Designing a minibinder against PTS sugar transporter subunit IIA

This site on PTS sugar transporter subunit IIA from Lacticaseibacillus paracasei poses a mixed chemical problem. Exposed hydrophobic side chains need covering, but they lie among charged residues and a glycine-rich loop that offers mainly backbone. The starting design is a helical minibinder of 76 residues.

Target sequence: MIKSILFTHGKLSEGLISAVEVIGGTIPNLTTLSLTLEDNPDDVRLQLDQLINKASSTDQFLILNDIFGGTPSNQSLISAAKHPKSKIRVIAGVNLGMMLELLSSVEQFNDVDELADRCLEAGEKGIIDSSRKVRS

Starting binder sequence: SKKKYLELIKEIDEYQKELFKKLLRYLQRKLKKAKKEGGKDSEEAKEVRKDIRKLYKSYGMDRKSLFKFFKVVLAL

All structures and binding outcomes here are computed, not measured. Each step mutates the current lead, initially the starting design, and is compared with it. Mutations are always in the binder, and because they come in groups, their individual effects remain inferences.

Step 1. Y15H and D62G alter both binder helices. Y15 lies against target I67 and F68, while D62 covers target G70 and hydrogen-bonds to target T71. In the prediction, the change seems to hurt, and it is dropped. H15 gains a hydrogen bond to the target F68 backbone but leaves I67. G62 keeps only its backbone bond to target T71, and binder M61 loses its own, suggesting that the aspartate helps organize this region.

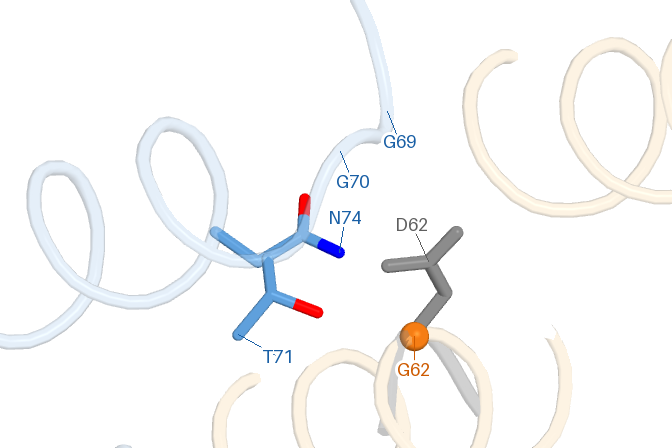
D62G beside target G69, G70, T71 and N74, with the old side chain gray, the new one orange and target residues blue, as in all close-ups. In every panel, a dashed line is a polar contact in that particular model; a bond that most other predictions lack is treated as absent in the text.

Step 2. Y15P, M61Y and S65F replace the tyrosine on target I67 and F68, the methionine on target L37 and P41, and the serine that hydrogen-bonds to target N74. What they produce is much weaker predicted binding, so the lead stands. The model cannot place this variant reliably. Proline may disrupt the first helix, and the aromatic rings may crowd the second against the target.

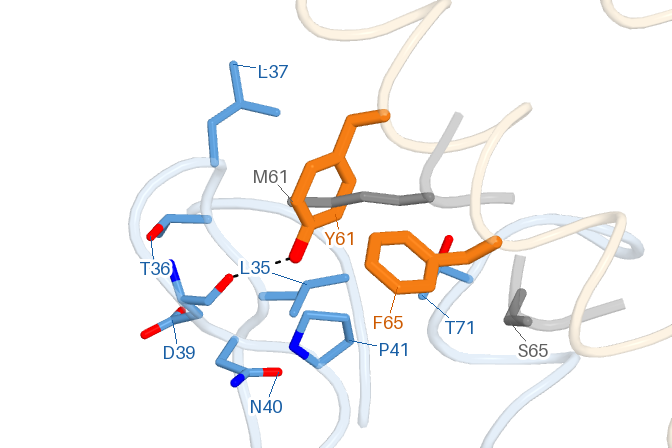
M61Y and S65F near target L35, L37, P41 and T71.

Step 3. The mutations are L8T, K54R and D62S. L8 touches target F68 and L77, K54 rests on target L37, and D62 bonds to target T71. Per the model, binding moves sharply downward, and the variant is discarded. R54 still reaches target L37, but T8 has no lasting contact and S62 retains only the backbone bond. Losing both hydrophobic cover and the aspartate's hydrogen bonds is the likely cost.

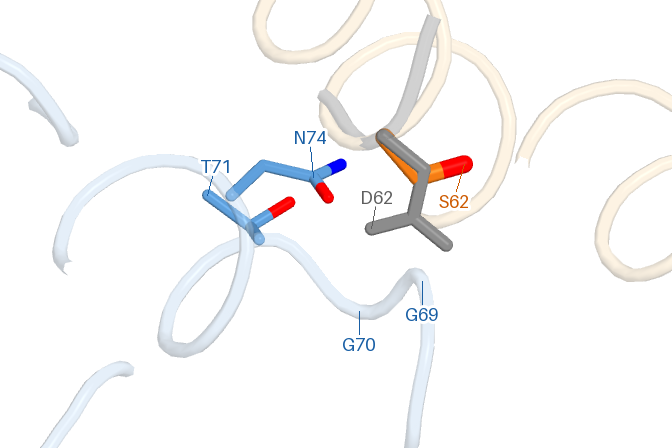
D62S beside target G69, G70, T71 and N74.

Step 4. I12E and Y15E change residues lying on target F68, and F69W enlarges the ring on target L77 and I78. Following these mutations, the binder is expected to bind far less tightly, and none is kept. No reliable bound arrangement emerges. Glutamates are probably poor covers for a phenyl ring, and tryptophan may be too large.

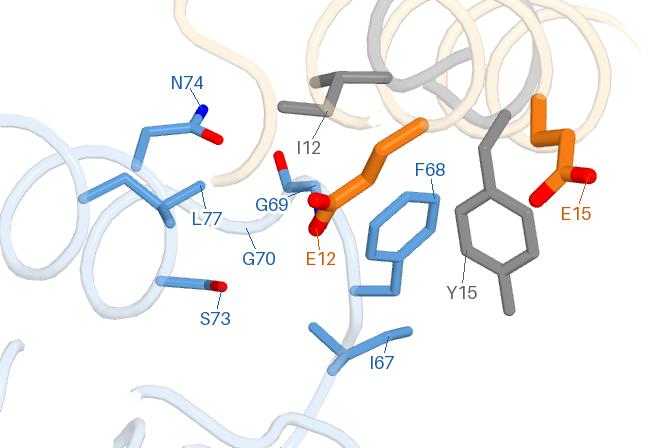
I12E and Y15E, laid onto the earlier design's pose, near target I67, F68, G69 and L77.

Step 5. I12A shortens a residue on target F68, K22R changes one with no regular target contact, and F69L replaces the ring on target L77 and I78. The change seems to help predicted binding, and the variant becomes the current lead. A12 and L69 keep the same partners, and R22 stays off the target. Binder S65 now reaches target Q75, and binder L66 reaches target N74. Binder Q16 shifts its hydrogen bond from the backbone of target G69 to that of F68, while binder L8 leaves target L77. The smaller side chains may let the helices settle more snugly.

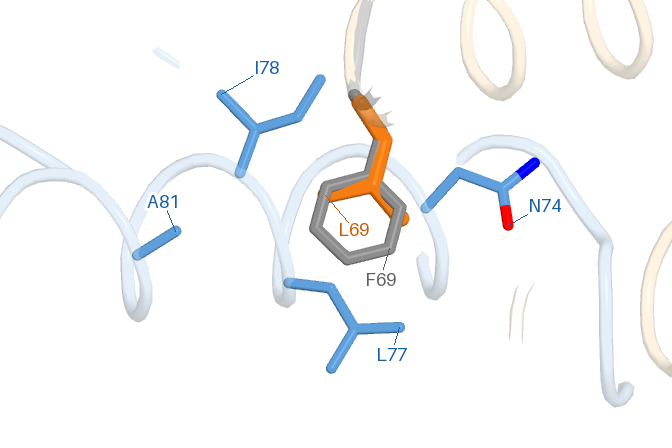
F69L near target N74, L77, I78 and A81.

Step 6. This step combines L19F, L66V, L69I and L76R. L66 and L69 sit on target N74 and on target L77 and I78, respectively, while L19 grazes target I67 and L76 grazes target A81. The result is much weaker predicted binding, and the lead is unchanged. F19 meets target I67 more fully, but V66 recedes, I69 trades target L77 for N74, and R76 makes no lasting contact. Side chains that branch close to the backbone may fit here less well than leucine.

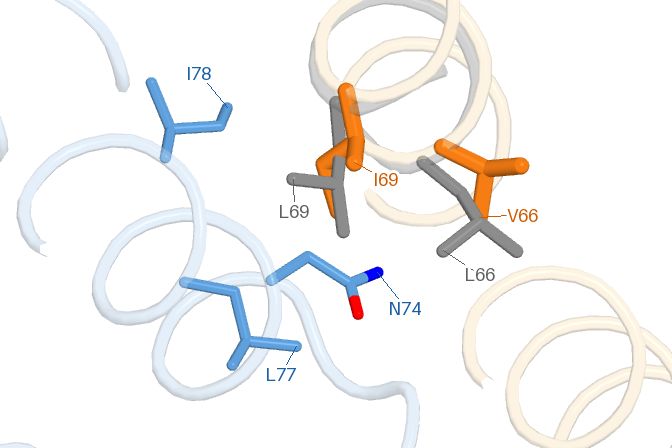
L69I and L66V near target N74, L77 and I78.

Step 7. The mutations are E11D, K68N, V72Q and L76E. E11 touches target F68, and V72 and L76 skim the region around target A81. K68 lies on target I78 and forms a salt bridge with target D42, despite the nearby positive charge of target R45. Modelled binding moves steeply downward, so the set is dropped. D11 keeps its contact, Q72 remains marginal and E76 is off the target. N68 loses the salt bridge and most of its contact with target I78, plausibly the main cost.

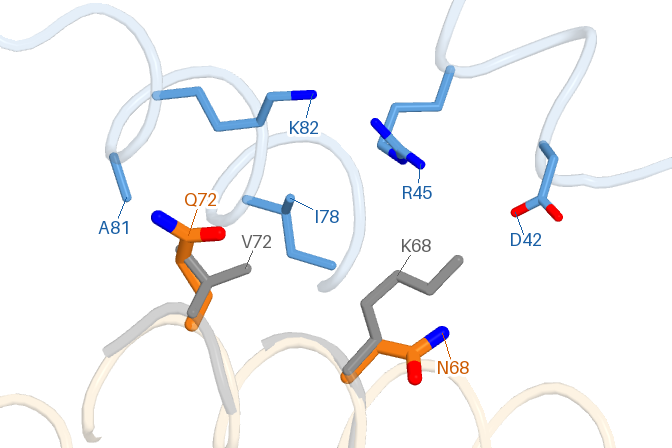
K68N and V72Q near target D42, R45, I78, A81 and K82.

Step 8. Y5I replaces a tyrosine brushing target L77 and A81, and Q16H replaces a glutamine that lies on target G69 and bonds to the target F68 backbone. The binder is now predicted to bind far less tightly, and the lead stands. I5 loses touch with the target, but H16 keeps the hydrogen bond and, along with binder L19, gains target I67. These contacts do not explain so large a decline.

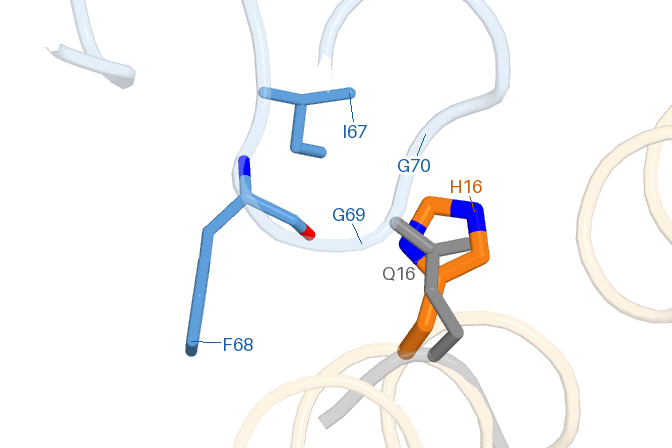
Q16H beside target I67, F68, G69 and G70.

Step 9. L8Y and L19F enlarge residues on target F68 and near target I67, while S65A removes the hydroxyl beside target T71, N74 and Q75. The change appears to hurt in the model and is not kept. Y8 adds target L77 and a hydrogen bond to target S73, and F19 settles on target I67. A65 gives up target T71 and the hydrogen bond to target N74, a loss that may outweigh those gains.

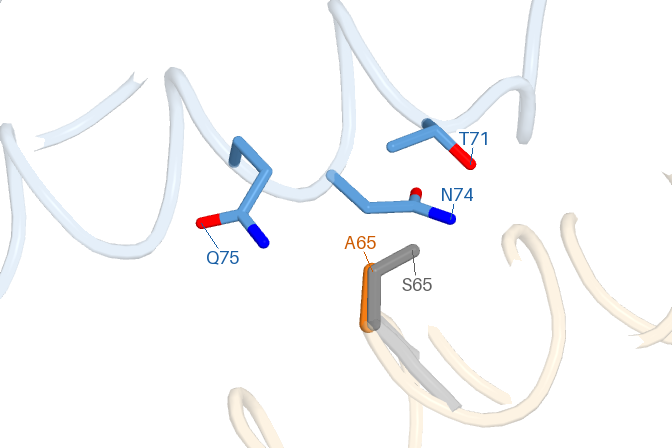
S65A near target T71, N74 and Q75.

Step 10. M61E, K68H and L69G all fall in the second helix. M61 covers target L37 and P41, K68 pairs with target D42, and L69 covers target L77 and I78. They produce much weaker predicted binding and are discarded. E61 keeps only target P41, H68 touches target I78 without the salt bridge, and G69 of the binder scarcely reaches the target. Hydrophobic cover and charge pairing fall together, and glycine may also loosen the helix.

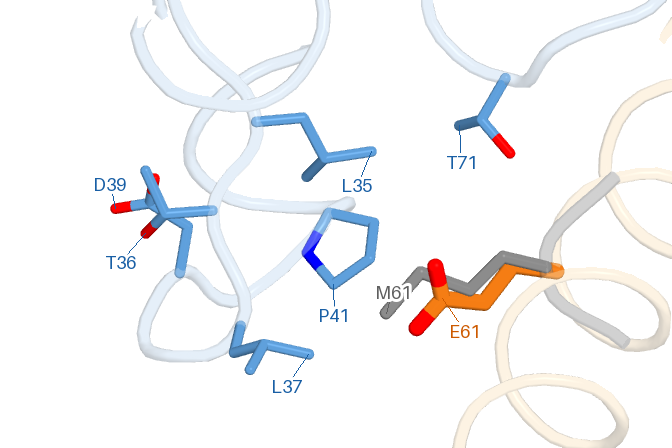
M61E near target L35, L37, D39, P41 and T71.

Step 11. G60M and F70Y alter second-helix residues that have no regular contact with the target. Per the model, binding moves upward, and this variant becomes the current lead. Neither new residue engages the target, although the hydrogen bond from binder Q16 returns from target F68 to the target G69 backbone. The contacts offer little explanation; replacing glycine may steady the helix that carries M61 and D62.

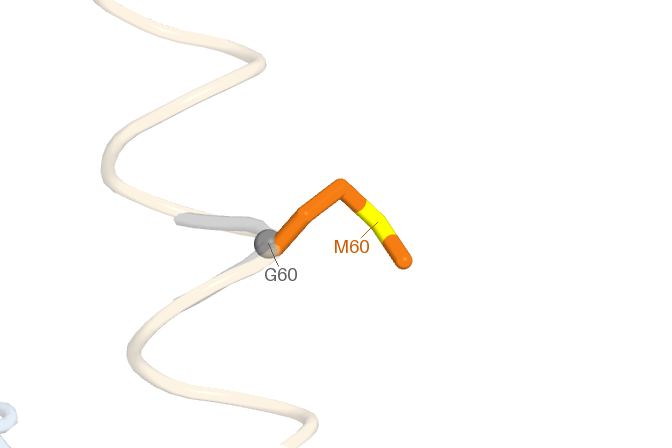
G60M, with no target residue close enough to be drawn.

Step 12. The mutations are A12L, S58A and K68M. A12 touches target F68, S58 grazes target L37, and K68 pairs with target D42. Following them, the binder is expected to bind less tightly, so the lead stays. L12 extends to target G69 and L77, and A58 remains marginal. M68 preserves the contact with target I78 but cannot form the salt bridge, and the added hydrophobic contact apparently fails to compensate.

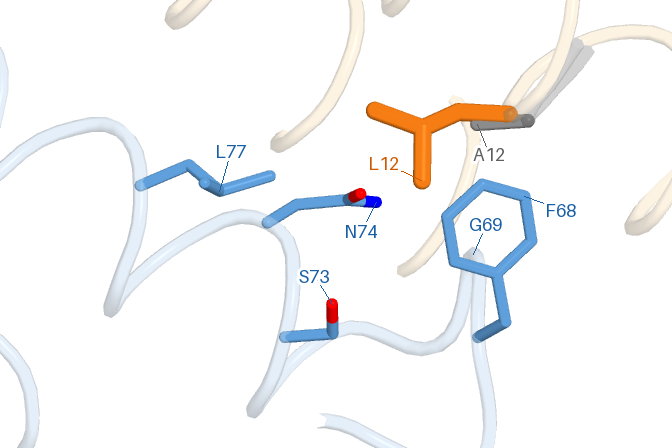
A12L near target F68, G69, S73, N74 and L77.

Step 13. Y5I and A12L change residues near target A81 and on target F68, while D62K reverses the charge of the residue bonded to target T71 and N74. The change seems to hurt predicted binding badly and is dropped. The variant has no dependable modelled position on the target. Lysine probably cannot replace the short hydrogen-bond acceptor beside the loop, though the other mutations may contribute.

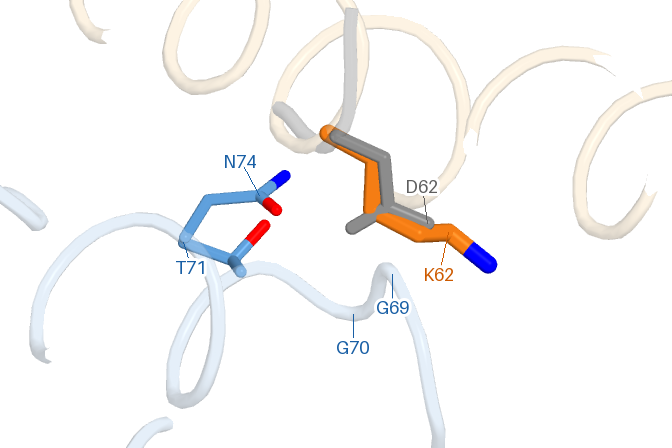
D62K beside target G69, G70, T71 and N74.

Step 14. E11K reverses a charge beside target F68, and Q16Y replaces the glutamine bonded to the target G69 backbone. The pair produces much weaker predicted binding, leaving the lead in place. K11 still touches target F68, and Y16 spreads over target I67, G69 and G70 without the hydrogen bond. In the second helix, M61 gains contacts, but K57 loses its bond to target L37 and S65 fits less closely against target N74. The bulky ring may be displacing the binder.

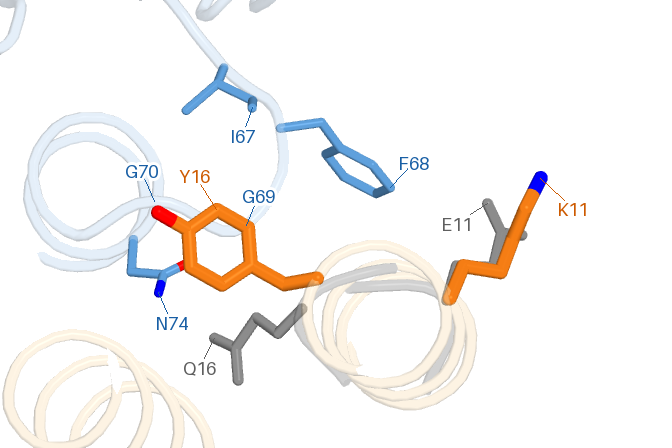
Q16Y and E11K near target I67, F68, G69, G70 and N74.

Step 15. Q16L, K68M and V72T replace residues that bond to target G69, pair with target D42 and touch target K82, respectively. Computed binding moves downward, and the set is discarded. L16 still lies on target G69 but without a hydrogen bond, and T72 keeps its contact. M68 lacks the salt bridge and only skims target I78. As in step 12, the missing charge pair is a likely contributor.

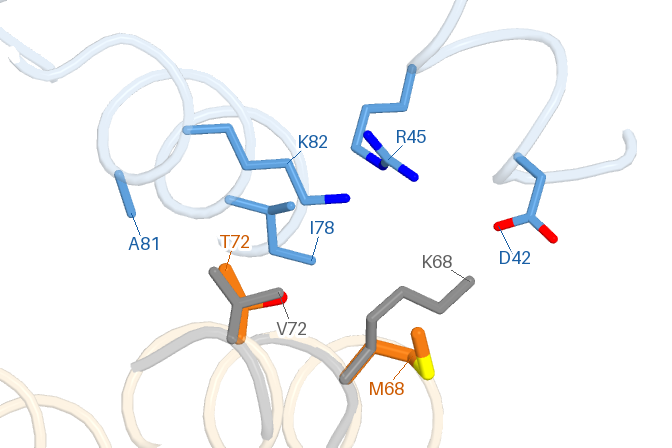
V72T and K68M near target D42, R45, I78, A81 and K82.

Step 16. The mutations are Y5H, K57L and D62Q. Y5 brushes target L77, A80 and A81, K57 bonds to the target L37 backbone, and D62 bonds to target T71 and N74. The resulting binder is predicted to bind less tightly and is not retained. H5 loses contact, and L57 touches target L37 without the hydrogen bond. Q62 bonds to the target G69 backbone but keeps only its own backbone bond to T71. The longer amide seems an incomplete substitute for aspartate.

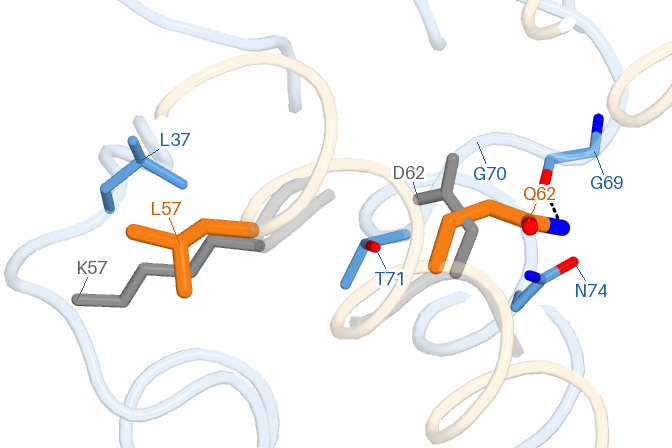
D62Q and K57L near target L37, G69, G70, T71 and N74.

Step 17. D62S shortens the residue bonded to target T71, and L69D puts a charge in place of the leucine on target L77 and I78. In the model, this change seems to hurt greatly, and the lead stands. S62 only skims the loop, and binder M61 loses its backbone bond to target T71. D69 forms a salt bridge with target R45 and touches N74 and I78 but leaves L77. The new charge pair evidently does not repay the lost hydrogen bonds and hydrophobic cover.

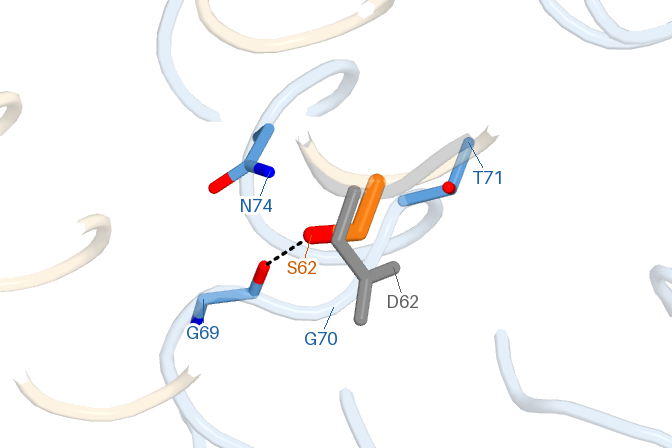
D62S beside target G69, G70, T71 and N74.

Step 18. This step combines Q16S, K21R, Y26A and K57R. Q16 and K57 bond to the backbones of target G69 and L37, respectively, while K21 and Y26 have no regular target contact. The set produces tighter predicted binding and becomes the current lead. S16 touches target G69 without the hydrogen bond, R57 preserves the lysine's interactions, and R21 and A26 stay off the target. Binder V72 leaves target K82. No new contact explains the gain, although a small residue may suit the space beside the loop.

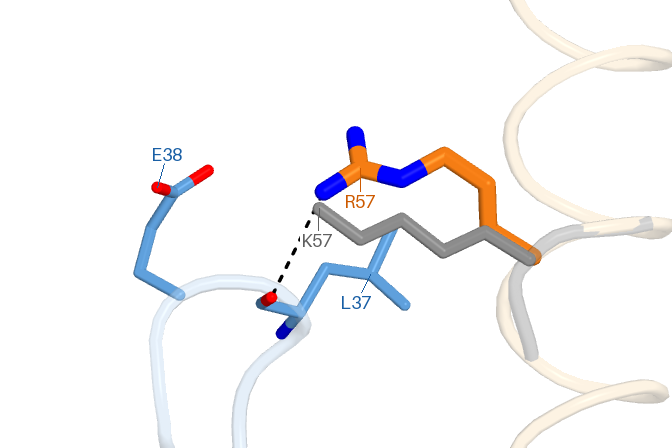
K57R near target L37 and E38.

The best design overall is the product of step 18, carrying I12A, Q16S, K21R, K22R, Y26A, K57R, G60M, F69L and F70Y. It is predicted to bind far better than the starting design, with a confidently modelled interface.

Final binder sequence: SKKKYLELIKEADEYSKELFRRLLRALQRKLKKAKKEGGKDSEEAKEVRKDIRKLYRSYMMDRKSLFKLYKVVLAL

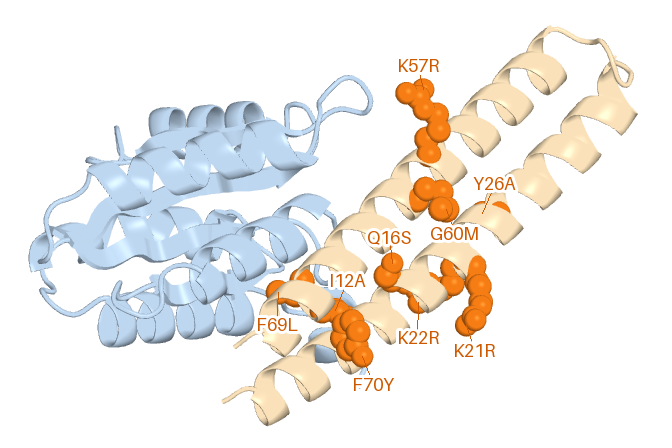
The final complex, with the target pale blue, the binder pale orange and the side chains that differ from the start as orange spheres.

The predictions favor a binder whose second helix holds a precise polar core. D62 hydrogen-bonds to target T71, S65 bonds to target N74, and K68 pairs with target D42 while lying on I78. Every variant that replaces one of these fares worse, though always alongside other mutations. Around this core, the model prefers methionine at 61 on target L37 and P41, leucine at 66 on target N74, and leucine at 69 on target L77 and I78. A long basic side chain at 57 can both cover target L37 and bond to its backbone.

On the first helix, the predictions favor covering target I67 and F68 with L8, E11, Y15 and L19, with small residues at 12 and 16 beside the loop. They disfavor rings at 16, proline or glutamate at 15, and a charge, glycine or tryptophan at 69. Extra contacts elsewhere do not appear to make up for a weakened polar core.